# Fitting an antibody to a Spo0E family phosphatase

The site on this target, a Spo0E family sporulation regulatory protein-aspartic acid phosphatase from Eubacteriales, mixes charged and nonpolar side chains along its helices. A binder covering the nonpolar surface must also compensate for any charges it shields from water.

Target: MSKELMYIIITKMHLRLNDLIEKNDFNLLNEKVLHYSQRLDKVLSLYDRVVQRDKSYAFSLSHLNKAAKCN

Starting antibody Fv: VH: EVQLVQSGAEVKKPGSSVKVSCKASGGILIFHDVSWVRQAPGQGLEWMGAIDPLLGTKNYAQKFQGRVTITADESTSTAYMELSSLRSEDTAVYYCARDGEIEEDSDYWGQGTLVTVSS VL: NFMLTQPHSVSESPGKTVTISCTRSSGKISEYRIQWYQQRPGSAPTTVIYEDTKRPSGVPDRFSGSIDSSSNSASLTISGLKTEDEADYYCQSGRNTPDMAVFGGGTKLTVL

A model of the two together, with the target as the first chain:
């Protein structure tokens, strides 16, 4: 799962959530709204983990390259 | 492109159970609800239940509560529907369907699985 | 806990327009997304309308969906009827968890 695909998914889920809120008279406590919000929170959490993993990998590669140059 | 491939037709005796699989090829199930729908010969579509694989939320039609179990295995991109205590009235084609909401397109339907319940 | 009522059958001549109704027995139809499915004999259903009024890719614009809150109903309208439109048509209300999904009883469209 690429972070680019996850970003597209998150964007579409936000649009879906907005539509769901509107259809339920802006009642943010509606069970459908709350459930979909939980789905979006979960995807955002997964996205954050993918982004942090990529940063850690890039950081580790940068460290190894610098160490090689100093040696 | 997503394609849902279901397990093959089954012949079952009354009182037994059946488990139908639905594998998504070329797609991911975790972000989409998967529904199970059946159709008895000459009859309309009947919703049995659904699963949200992301949160693990399951809803079953009251008619099937206690006899149906819907699960998903994200590692294999496969959903399952198990129906127990089979009767002759359970003879039907069983479909899985994945929503296309994120793609803003049609639902994706499996090809159907004929389950025949006879002595 | 609710029903969607469709006419059992409708028929019309090629080139004409037909409308298939779908009436919700309780709760506001406007609070749920309505789908319409086409099913030809021996085939799995296919979506012709989703989210009340939207057409999937490849569905001709002669298919349209609408909602009438005053009658608590949805409608599928097919204009310029072709013989290939002869099929069973189902409406569905509610689809995603935690909603309970329900199908209408289905409507057989005959193109004479």
């Amino acid at each position: 799962m690429s972070k680019e695909l996850m970003y597209i998914i998150i964007t579409k889920m936000h649009l879906r959530l907005n539509d769901l809120i509107e259809k339920n008279d802006f009642n943010l406590l509606n069970e459908k709204v709350l459930h979909y919000s939980q789905r979006l929170d979960k995807v955002l959490s997964l996205y954050d983990r993918v982004v942090q993993r990529d940063k850690s990998y890039a950081f580790s590669l940068s460290h190894l390259n610098k160490a090689a140059k100093c040696n | 492109e997503v394609q849902l491939v279901q397990s093959g037709a089954e012949v079952k005796k009354p009182g037994s159970s059946v488990k139908v699989s639905c594998k998504a090829s070329g797609g991911i199930l975790i972000f989409h609800d998967v529904s199970w729908v059946r159709q008895a010969p000459g009859q309309g579509l009947e919703w049995m239940g659904a699963i949200d694989p992301l949160l693990g939320t399951k809803n079953y039609a009251q008619k099937f509560q206690g006899r149906v179990t819907i699960t998903a295995d994200e590692s294999t991109s496969t959903a399952y529907m198990e129906l127990s205590s089979l009767r002759s009235e359970d003879t039907a084609v069983y479909y899985c369907a994945r929503d296309g909401e994120i793609e803003e397109d049609s639902d994706y339907w499996g090809q159907g699985t004929l389950v025949t319940v006879s002595s | 806990n609710f029903m969607l009522t469709q006419p059992h059958s409708v028929s019309e001549s090629p080139g004409k327009t037909v409308t298939i109704s779908c009436t919700r027995s309780s709760g506001k139809i406007s609070e749920y997304r309505i789908q319409w499915y086409q099913q030809r004999p021996g085939s799995a259903p296919t979506t012709v309308i989703y989210e009340d009024t939207k057409r999937p890719s490849g569905v001709p614009d002669r298919f349209s969906g609408s909602i009438d809150s005053s009658s608590n109903s949805a409608s599928l309208t097919i204009s310029g009827l072709k013989t290939e439109d002869e099929a069973d048509y189902y409406c569905q209300s509610g689809r995603n968890t935690p909603d309970m999904a329900v199908f209408g009883g289905g409507t057989k469209l005959t193109v004479l």

All structures and binding outcomes here are computed rather than measured. H: and L: mark the antibody's heavy and light chains, unprefixed residues belong to the target, and numbering is sequential along each chain. Each mutant is built from and compared with the best design so far, called the reference.

## H:Phe31→Glu, H:Leu55→Trp, H:Ile102→Tyr

Q: What would you expect these replacements, one per heavy-chain CDR, to do to binding?

A: Probably weaken it. In the reference, H:Phe31 lies against Met1, Ile9 and Val43, H:Leu55 against His35, Gln38, Arg39 and Lys42, and H:Ile102 against Ile9 and Lys12. Added charge or bulk may spoil this packing, but the mutant cannot be placed reliably.

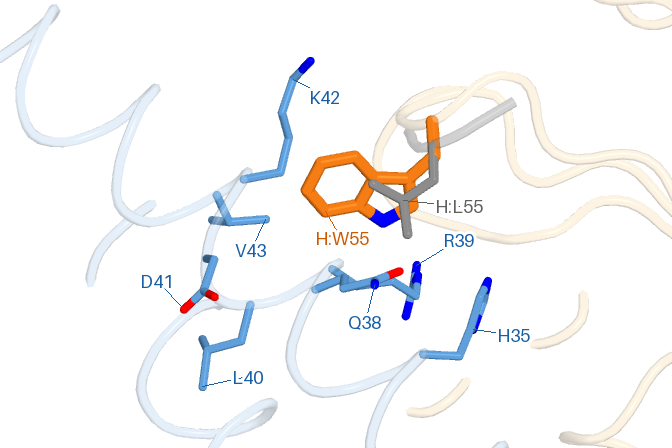
H:Leu55→Trp overlaid on the reference pose near His35, Arg39 and Lys42, with the old side chain gray, the new one orange and target residues blue. Each close-up shows one of several predicted models, with close polar atoms joined by dashes; the text goes by what most predictions agree on, which may be fewer bonds.

## H:Leu55→Asp, H:Ile102→Glu, L:Tyr32→Leu

Q: How would binding shift with these replacements?

A: It would likely weaken. Acids replace nonpolar packing residues, while L:Tyr32 in CDR-L1 only grazes Lys23 and Lys32 to begin with. A charge beside Ile9 could be costly, though an uncertain pose leaves the cause open.

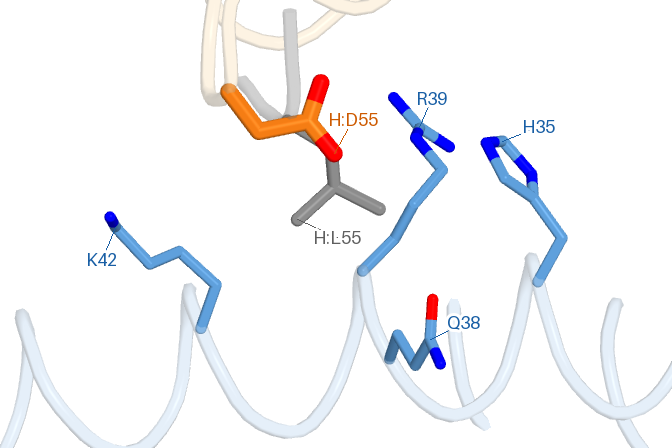
H:Leu55→Asp overlaid on the reference pose, with His35, Gln38, Arg39 and Lys42.

## H:Ile102→Asn, L:Thr97→Ser, L:Pro98→Gly

Q: Is binding increased, decreased or unchanged in this mutant?

A: Decreased, by prediction. In the reference's CDR-L3, L:Thr97 has a backbone hydrogen bond with His35, and L:Pro98 rests on Glu31, Lys32 and His35. Glycine may loosen that loop and asparagine may suit Ile9 poorly, but no dependable pose confirms either idea.

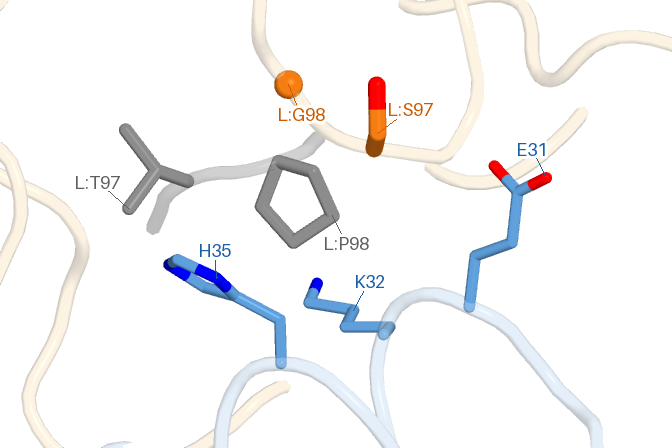
L:Pro98→Gly and L:Thr97→Ser beside Glu31, Lys32 and His35.

## H:Leu54→Gln, H:Leu55→Glu, L:Tyr32→Glu

Q: How do these polar replacements look for binding?

A: Poor; predicted binding deteriorates. H:Leu54 in CDR-H2 ordinarily meets Arg39, Lys42 and Val43, so losing it along with H:Leu55 plausibly removes useful nonpolar contact. The new contacts cannot be modelled with confidence.

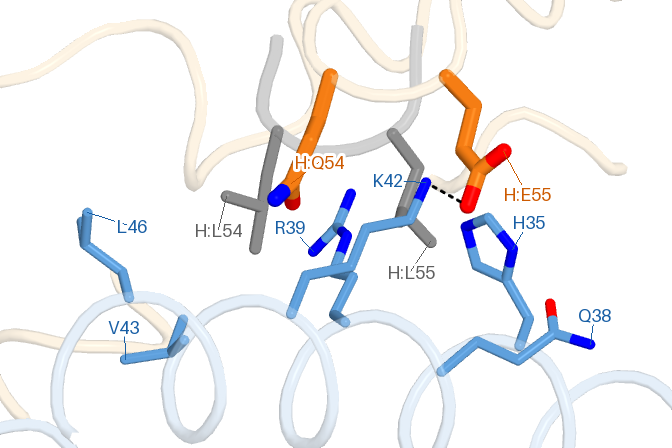
H:Leu54→Gln and H:Leu55→Glu near Arg39, Lys42, Val43 and Leu46.

## H:Glu104→Val, L:Arg33→Gln

Q: What, if anything, should removing these charges do to binding strength?

A: Probably reduce it, so the starting design remains the reference. Replacing L:Arg33 removes a positive charge pressed against Arg16, but replacing H:Glu104 in CDR-H3 forfeits a salt bridge to Lys12. The loss may outweigh the relief, although the mutant's placement is uncertain.

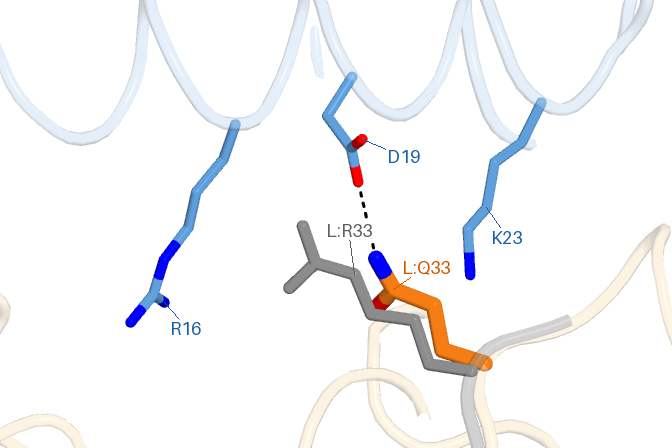
L:Arg33→Gln with Arg16, Asp19 and Lys23.

## L:Glu31→Asn, L:Tyr32→Gln

Q: How would binding shift if CDR-L1 took on these amides?

A: It would probably strengthen, and this mutant becomes the reference. L:Glu31 sits near the similarly negative Asp25, whereas neutral L:Asn31 makes a backbone hydrogen bond with Lys32. L:Gln32 only brushes Lys32. Less repulsion between acids may explain the gain, even though L:Arg33 now approaches the positive Lys23.

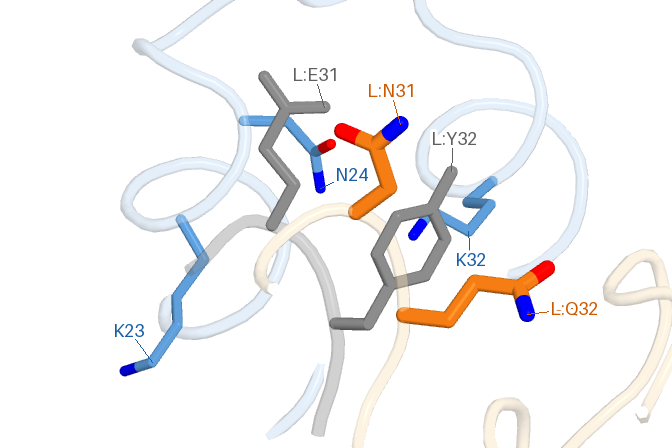
L:Glu31→Asn and L:Tyr32→Gln near Lys23, Asn24 and Lys32.

## H:Leu54→Ile, H:Leu55→Asp, L:Arg33→Phe

Q: Would you class binding here as increased, decreased or unchanged?

A: Increased, in the model, and all three replacements carry forward. The pose shifts: H:Ile54 trades Arg39 for Leu46 while keeping Lys42 and Val43, and H:Asp55 forms a salt bridge with Lys42. L:Phe33 lies against Leu20 and Lys32, giving up the arginine's bridge to Asp19 but ending its like-charge encounters with Arg16 and Lys23.

Elsewhere, H:Asp52 switches from Arg39 to Lys42, H:Asp99 pairs with Arg39, and H:Ile30 reaches Leu46, while CDR-H2 loses hydrogen bonds to His35. Better charge matching probably contributes. H:Asp55 also occurs in an earlier losing mutant, so its value may depend on its companions.

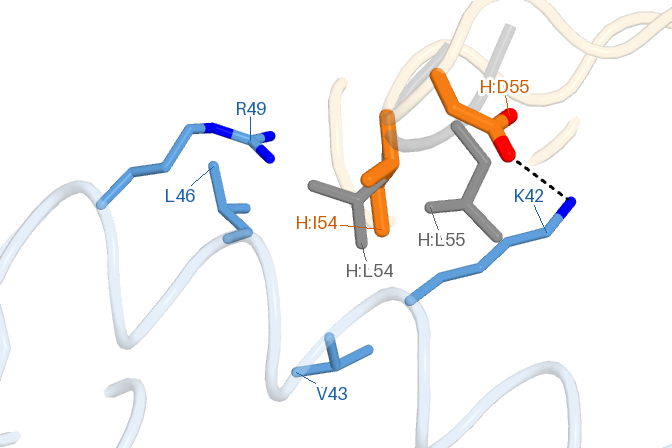
H:Leu54→Ile and H:Leu55→Asp near Lys42, Val43 and Leu46, with the old binder overlaid on the new pose.

## H:Leu29→Phe, L:Asn96→Ser

Q: How does this pair look for binding?

A: Promising: predicted binding improves, and both join the reference. L:Ser96 in CDR-L3 hydrogen-bonds to His35 and Arg39, where asparagine has no lasting contact. H:Phe29, like the leucine, makes no steady contact. Hydrogen bonds also appear from H:Thr57 to Lys42 and, through backbone, between H:Ile54 and Arg49. The small hydroxyl offers the most direct explanation, though H:Phe29 could help by shaping CDR-H1.

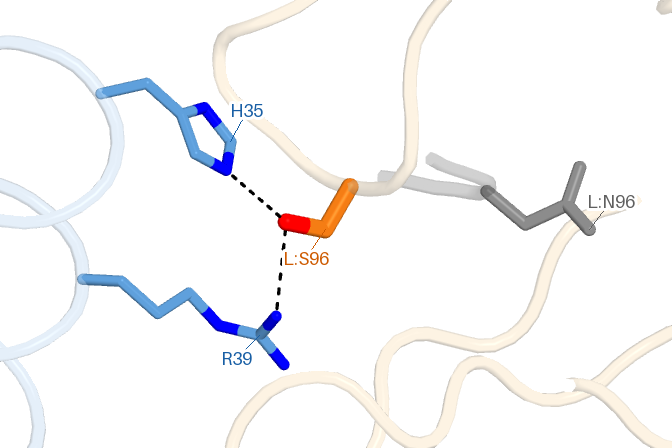
L:Asn96→Ser near His35 and Arg39, with the old binder overlaid on the new pose.

## H:Phe31→Leu, L:Met100→Ile

Q: What would you expect these nonpolar replacements to do to binding?

A: Probably little or nothing, and the reference stands. H:Phe31 contacts Met1 and Ile9 and has a backbone hydrogen bond with Arg39; H:Leu31 merely skims Ile9 and Arg39. Neither L:Met100 nor L:Ile100 steadily engages the target. The aromatic ring thus seems dispensable.

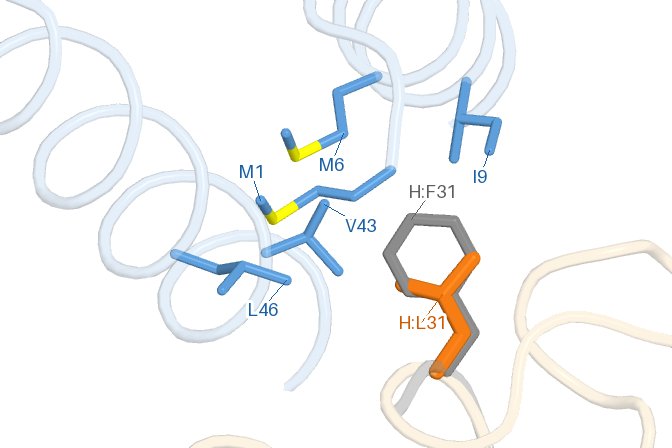
H:Phe31→Leu with Met1, Ile9 and Val43.

## H:Ile102→Glu, L:Lys54→Arg, L:Arg95→Asp

Q: How would binding respond to these replacements?

A: It would likely weaken greatly. H:Ile102 now nestles among Met13, Arg39 and Val43, where a carboxylate may pay heavily for losing water. Replacing L:Lys54 in CDR-L2 preserves a positive charge at a position near Arg16, and L:Arg95 has no stable contact to lose. Without a trustworthy pose, the explanation stays tentative.

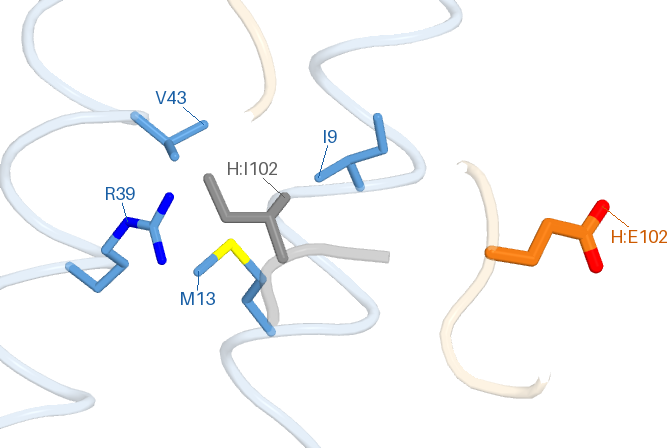
H:Ile102→Glu overlaid on the reference pose, with Ile9, Met13, Arg39 and Val43.

## H:Ile102→Leu, L:Asn31→Ser, L:Ser96→Gly

Q: Do these replacements leave binding increased, decreased or unchanged?

A: Sharply decreased, by prediction. L:Gly96 lacks the serine's hydrogen bonds to His35 and Arg39, and L:Ser31 touches Glu31 without the asparagine's hydrogen bond. H:Leu102 keeps Met13 and Arg39 but exchanges Val43 for Tyr36. Both lost polar bonds and altered packing could matter.

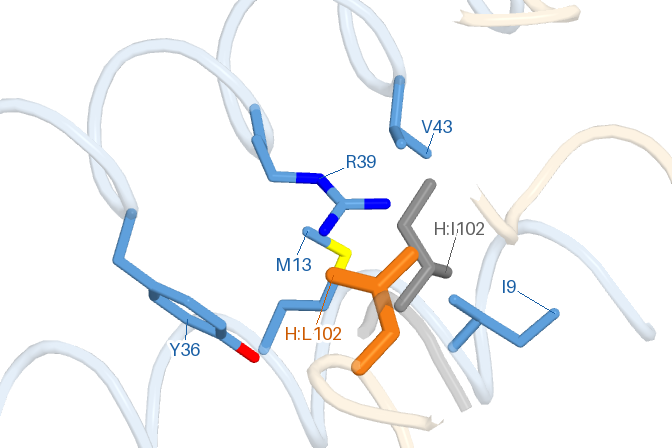
H:Ile102→Leu among Met13, Tyr36, Arg39 and Val43.

## H:Ile30→Val, L:Asp52→Leu

Q: What is the outlook for binding with this pair?

A: Very poor; computed binding falls steeply. The shorter H:Val30 in CDR-H1 meets Met1 instead of Leu46, and L:Leu52 in CDR-L2 cannot keep the aspartate's salt bridge to Lys32. H:Asp99 also loses Arg39, which pairs with H:Asp52, suggesting a wider disturbance.

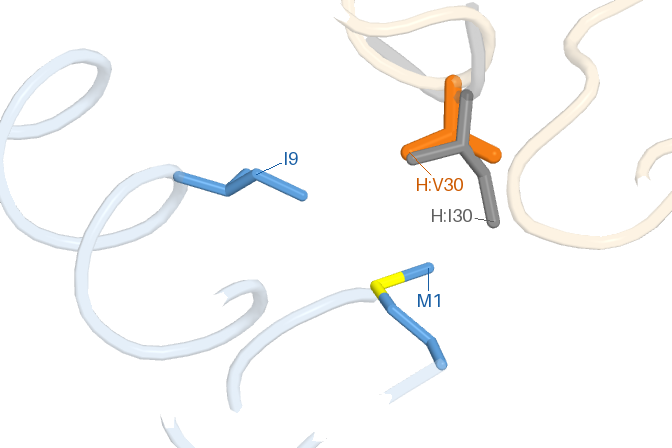
H:Ile30→Val near Met1 and Ile9, with the old binder overlaid on the new pose.

## H:Ile28→Val, H:Ile54→Pro

Q: What should replacing these isoleucines do to binding?

A: Probably weaken it. H:Val28 retains Met1 but loses Leu5. H:Pro54 keeps the backbone hydrogen bond with Arg49 yet no longer covers Lys42, Val43 or Leu46. Reduced packing is a likely cause, along with broken links from H:Asp33 to Arg39 and H:Thr57 to Lys42.

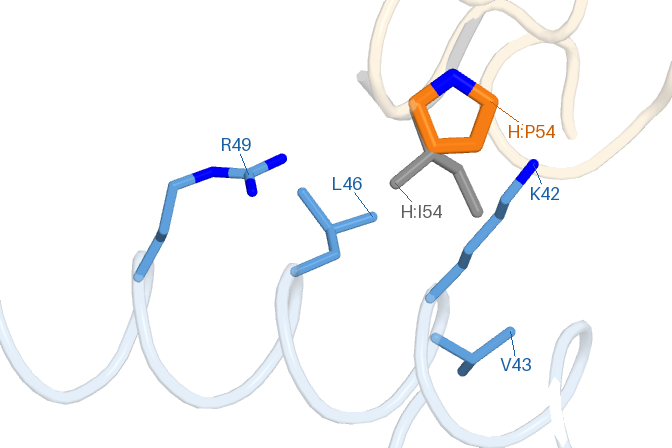
H:Ile54→Pro with Lys42, Val43, Leu46 and Arg49.

## H:Asp99→Thr, L:Ser30→Glu

Q: How would binding shift if CDR-H3 lost an acid and CDR-L1 gained one?

A: It would likely become much weaker. H:Thr99 loses the salt bridge to Arg39, while L:Glu30 simply preserves the serine's backbone hydrogen bond with Lys32. H:Asp52 picks up Arg39, but CDR-H2 sheds contacts with Val43, Arg49 and Lys42. An acid's location seems to matter more than net charge.

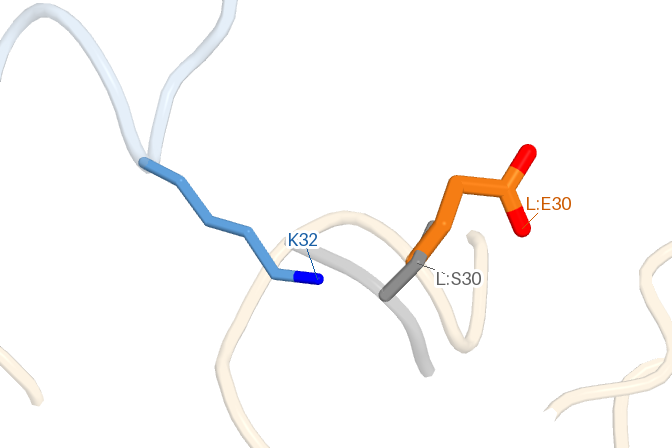
L:Ser30→Glu beside Lys32.

## H:Ile54→Val, H:Asp99→Asn

Q: Is binding increased, decreased or unchanged by these replacements?

A: Greatly decreased, the model predicts. Asparagine resembles aspartate in shape but lacks the charge to pair with Arg39, and valine offers less surface to Val43 and Leu46. Either could contribute, but no reliable pose emerges to show how.

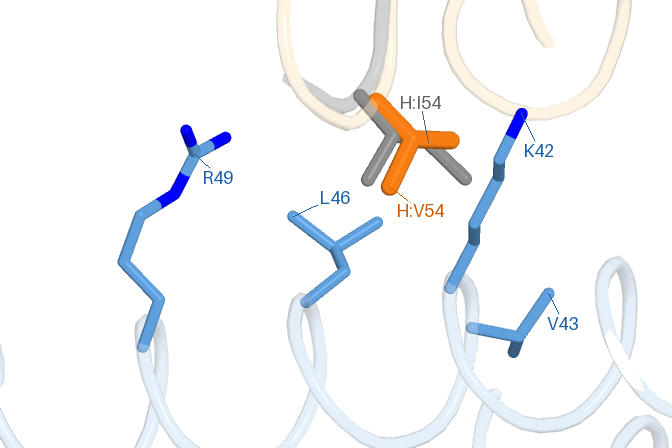
H:Ile54→Val with Lys42, Val43, Leu46 and Arg49.

## H:Ile28→Pro, H:Phe31→Leu, L:Thr97→Ile

Q: How do these CDR-H1 and CDR-L3 replacements look for binding?

A: Promising: modelled binding improves, making this the reference. H:Pro28 and H:Leu31 both keep Met1 while releasing Leu5 and Ile9, respectively, and the backbone hydrogen bond with Arg39 survives. L:Ile97, like the threonine, only grazes His35 and Arg39. The contacts do not explain the gain, though proline might steady its loop.

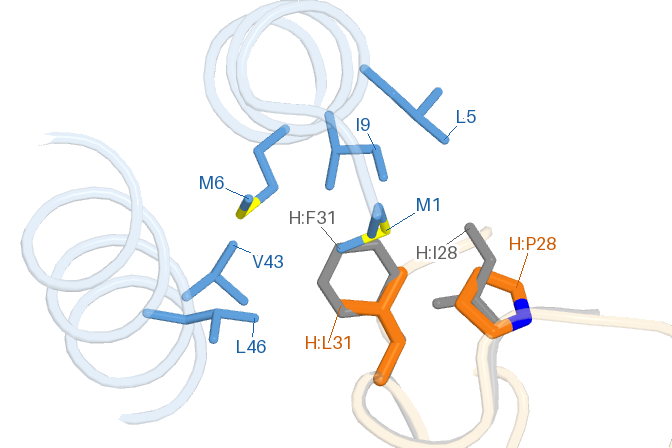
H:Phe31→Leu and H:Ile28→Pro near Met1, Leu5 and Ile9.

## H:His32→Asp, H:Asp33→Leu, H:Ile54→Leu

Q: What would you expect of this mutant's binding strength?

A: Probably a large drop. H:Leu33 gives up a salt bridge to Arg39, and H:Asp32, like the histidine, scarcely reaches that residue. H:Asp99 and H:Glu101 lose their bridges to it too, although H:Asp52 gains one, and H:Leu54 loses Val43 and Arg49. An acid one position over apparently cannot sustain this network.

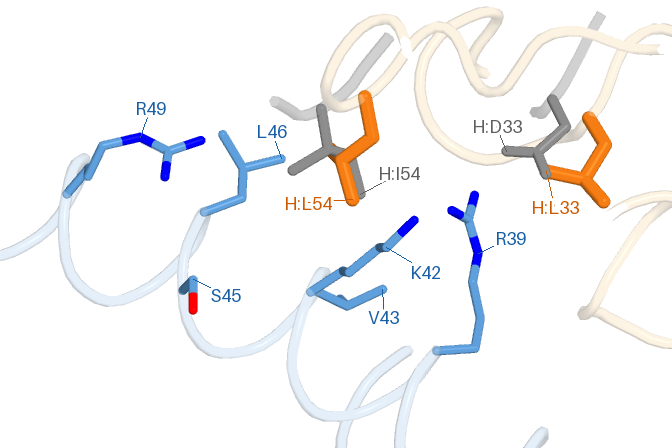
H:Ile54→Leu and H:Asp33→Leu near Arg39, Lys42, Val43 and Leu46.

## H:Ile30→Tyr, L:Lys54→Asp

Q: How would binding shift with this pair?

A: It would likely weaken severely. L:Asp54 removes a like charge near Arg16 but finds no partner. H:Tyr30 leaves Leu46 and only brushes Met1, while H:Ile54 loses Val43 and Arg49, and H:Thr57 its bond to Lys42. The ring may fit poorly where isoleucine supports neighboring contacts.

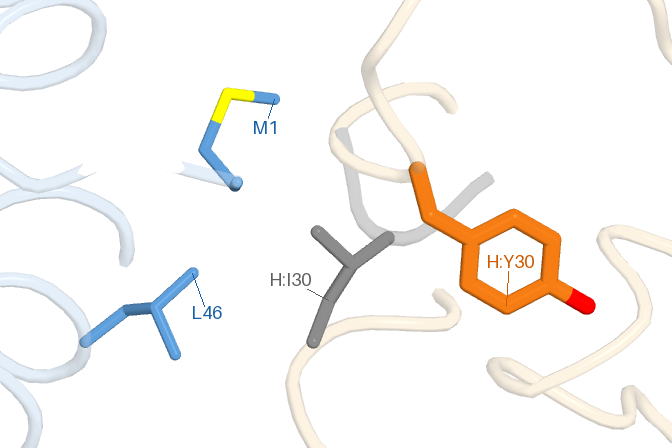
H:Ile30→Tyr with Met1 and Leu46.

## What this target wants from a binder

The best design is predicted to bind far better than the start. It carries H:Ile28→Pro, H:Leu29→Phe, H:Phe31→Leu, H:Leu54→Ile, H:Leu55→Asp, L:Glu31→Asn, L:Tyr32→Gln, L:Arg33→Phe, L:Asn96→Ser and L:Thr97→Ile.

Its sequence: VH: EVQLVQSGAEVKKPGSSVKVSCKASGGPFILHDVSWVRQAPGQGLEWMGAIDPIDGTKNYAQKFQGRVTITADESTSTAYMELSSLRSEDTAVYYCARDGEIEEDSDYWGQGTLVTVSS VL: NFMLTQPHSVSESPGKTVTISCTRSSGKISNQFIQWYQQRPGSAPTTVIYEDTKRPSGVPDRFSGSIDSSSNSASLTISGLKTEDEADYYCQSGRSIPDMAVFGGGTKLTVL

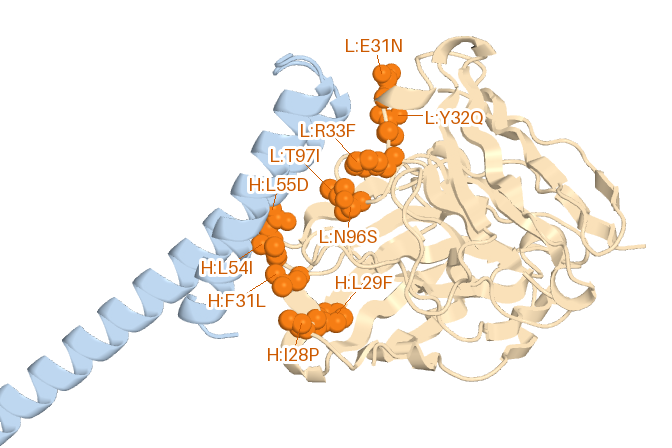
The whole final complex, with the target pale blue, the binder pale orange and side chains that differ from the start as orange spheres.

Because replacements come in groups, individual roles are inferred. The predictions favor precisely placed acids: H:Asp33, H:Asp99 and H:Glu101 around Arg39, H:Asp52 and H:Asp55 at Lys42, L:Asp52 at Lys32, and L:Glu51 at Arg16. They also favor neutral hydrogen-bonding side chains, with L:Ser96 at His35 and Arg39, and L:Asn31 and L:Gln32 at Glu31.

For nonpolar contact, they favor H:Ile30 on Leu46, H:Ile54 on Val43 and Leu46, H:Ile102 on Met13 and Val43, and L:Phe33 in place of arginine near Leu20. They argue against removing the acids around Arg39, making H:Ile102 polar, or reshaping those isoleucines, where even leucine or valine replacements accompany large predicted losses.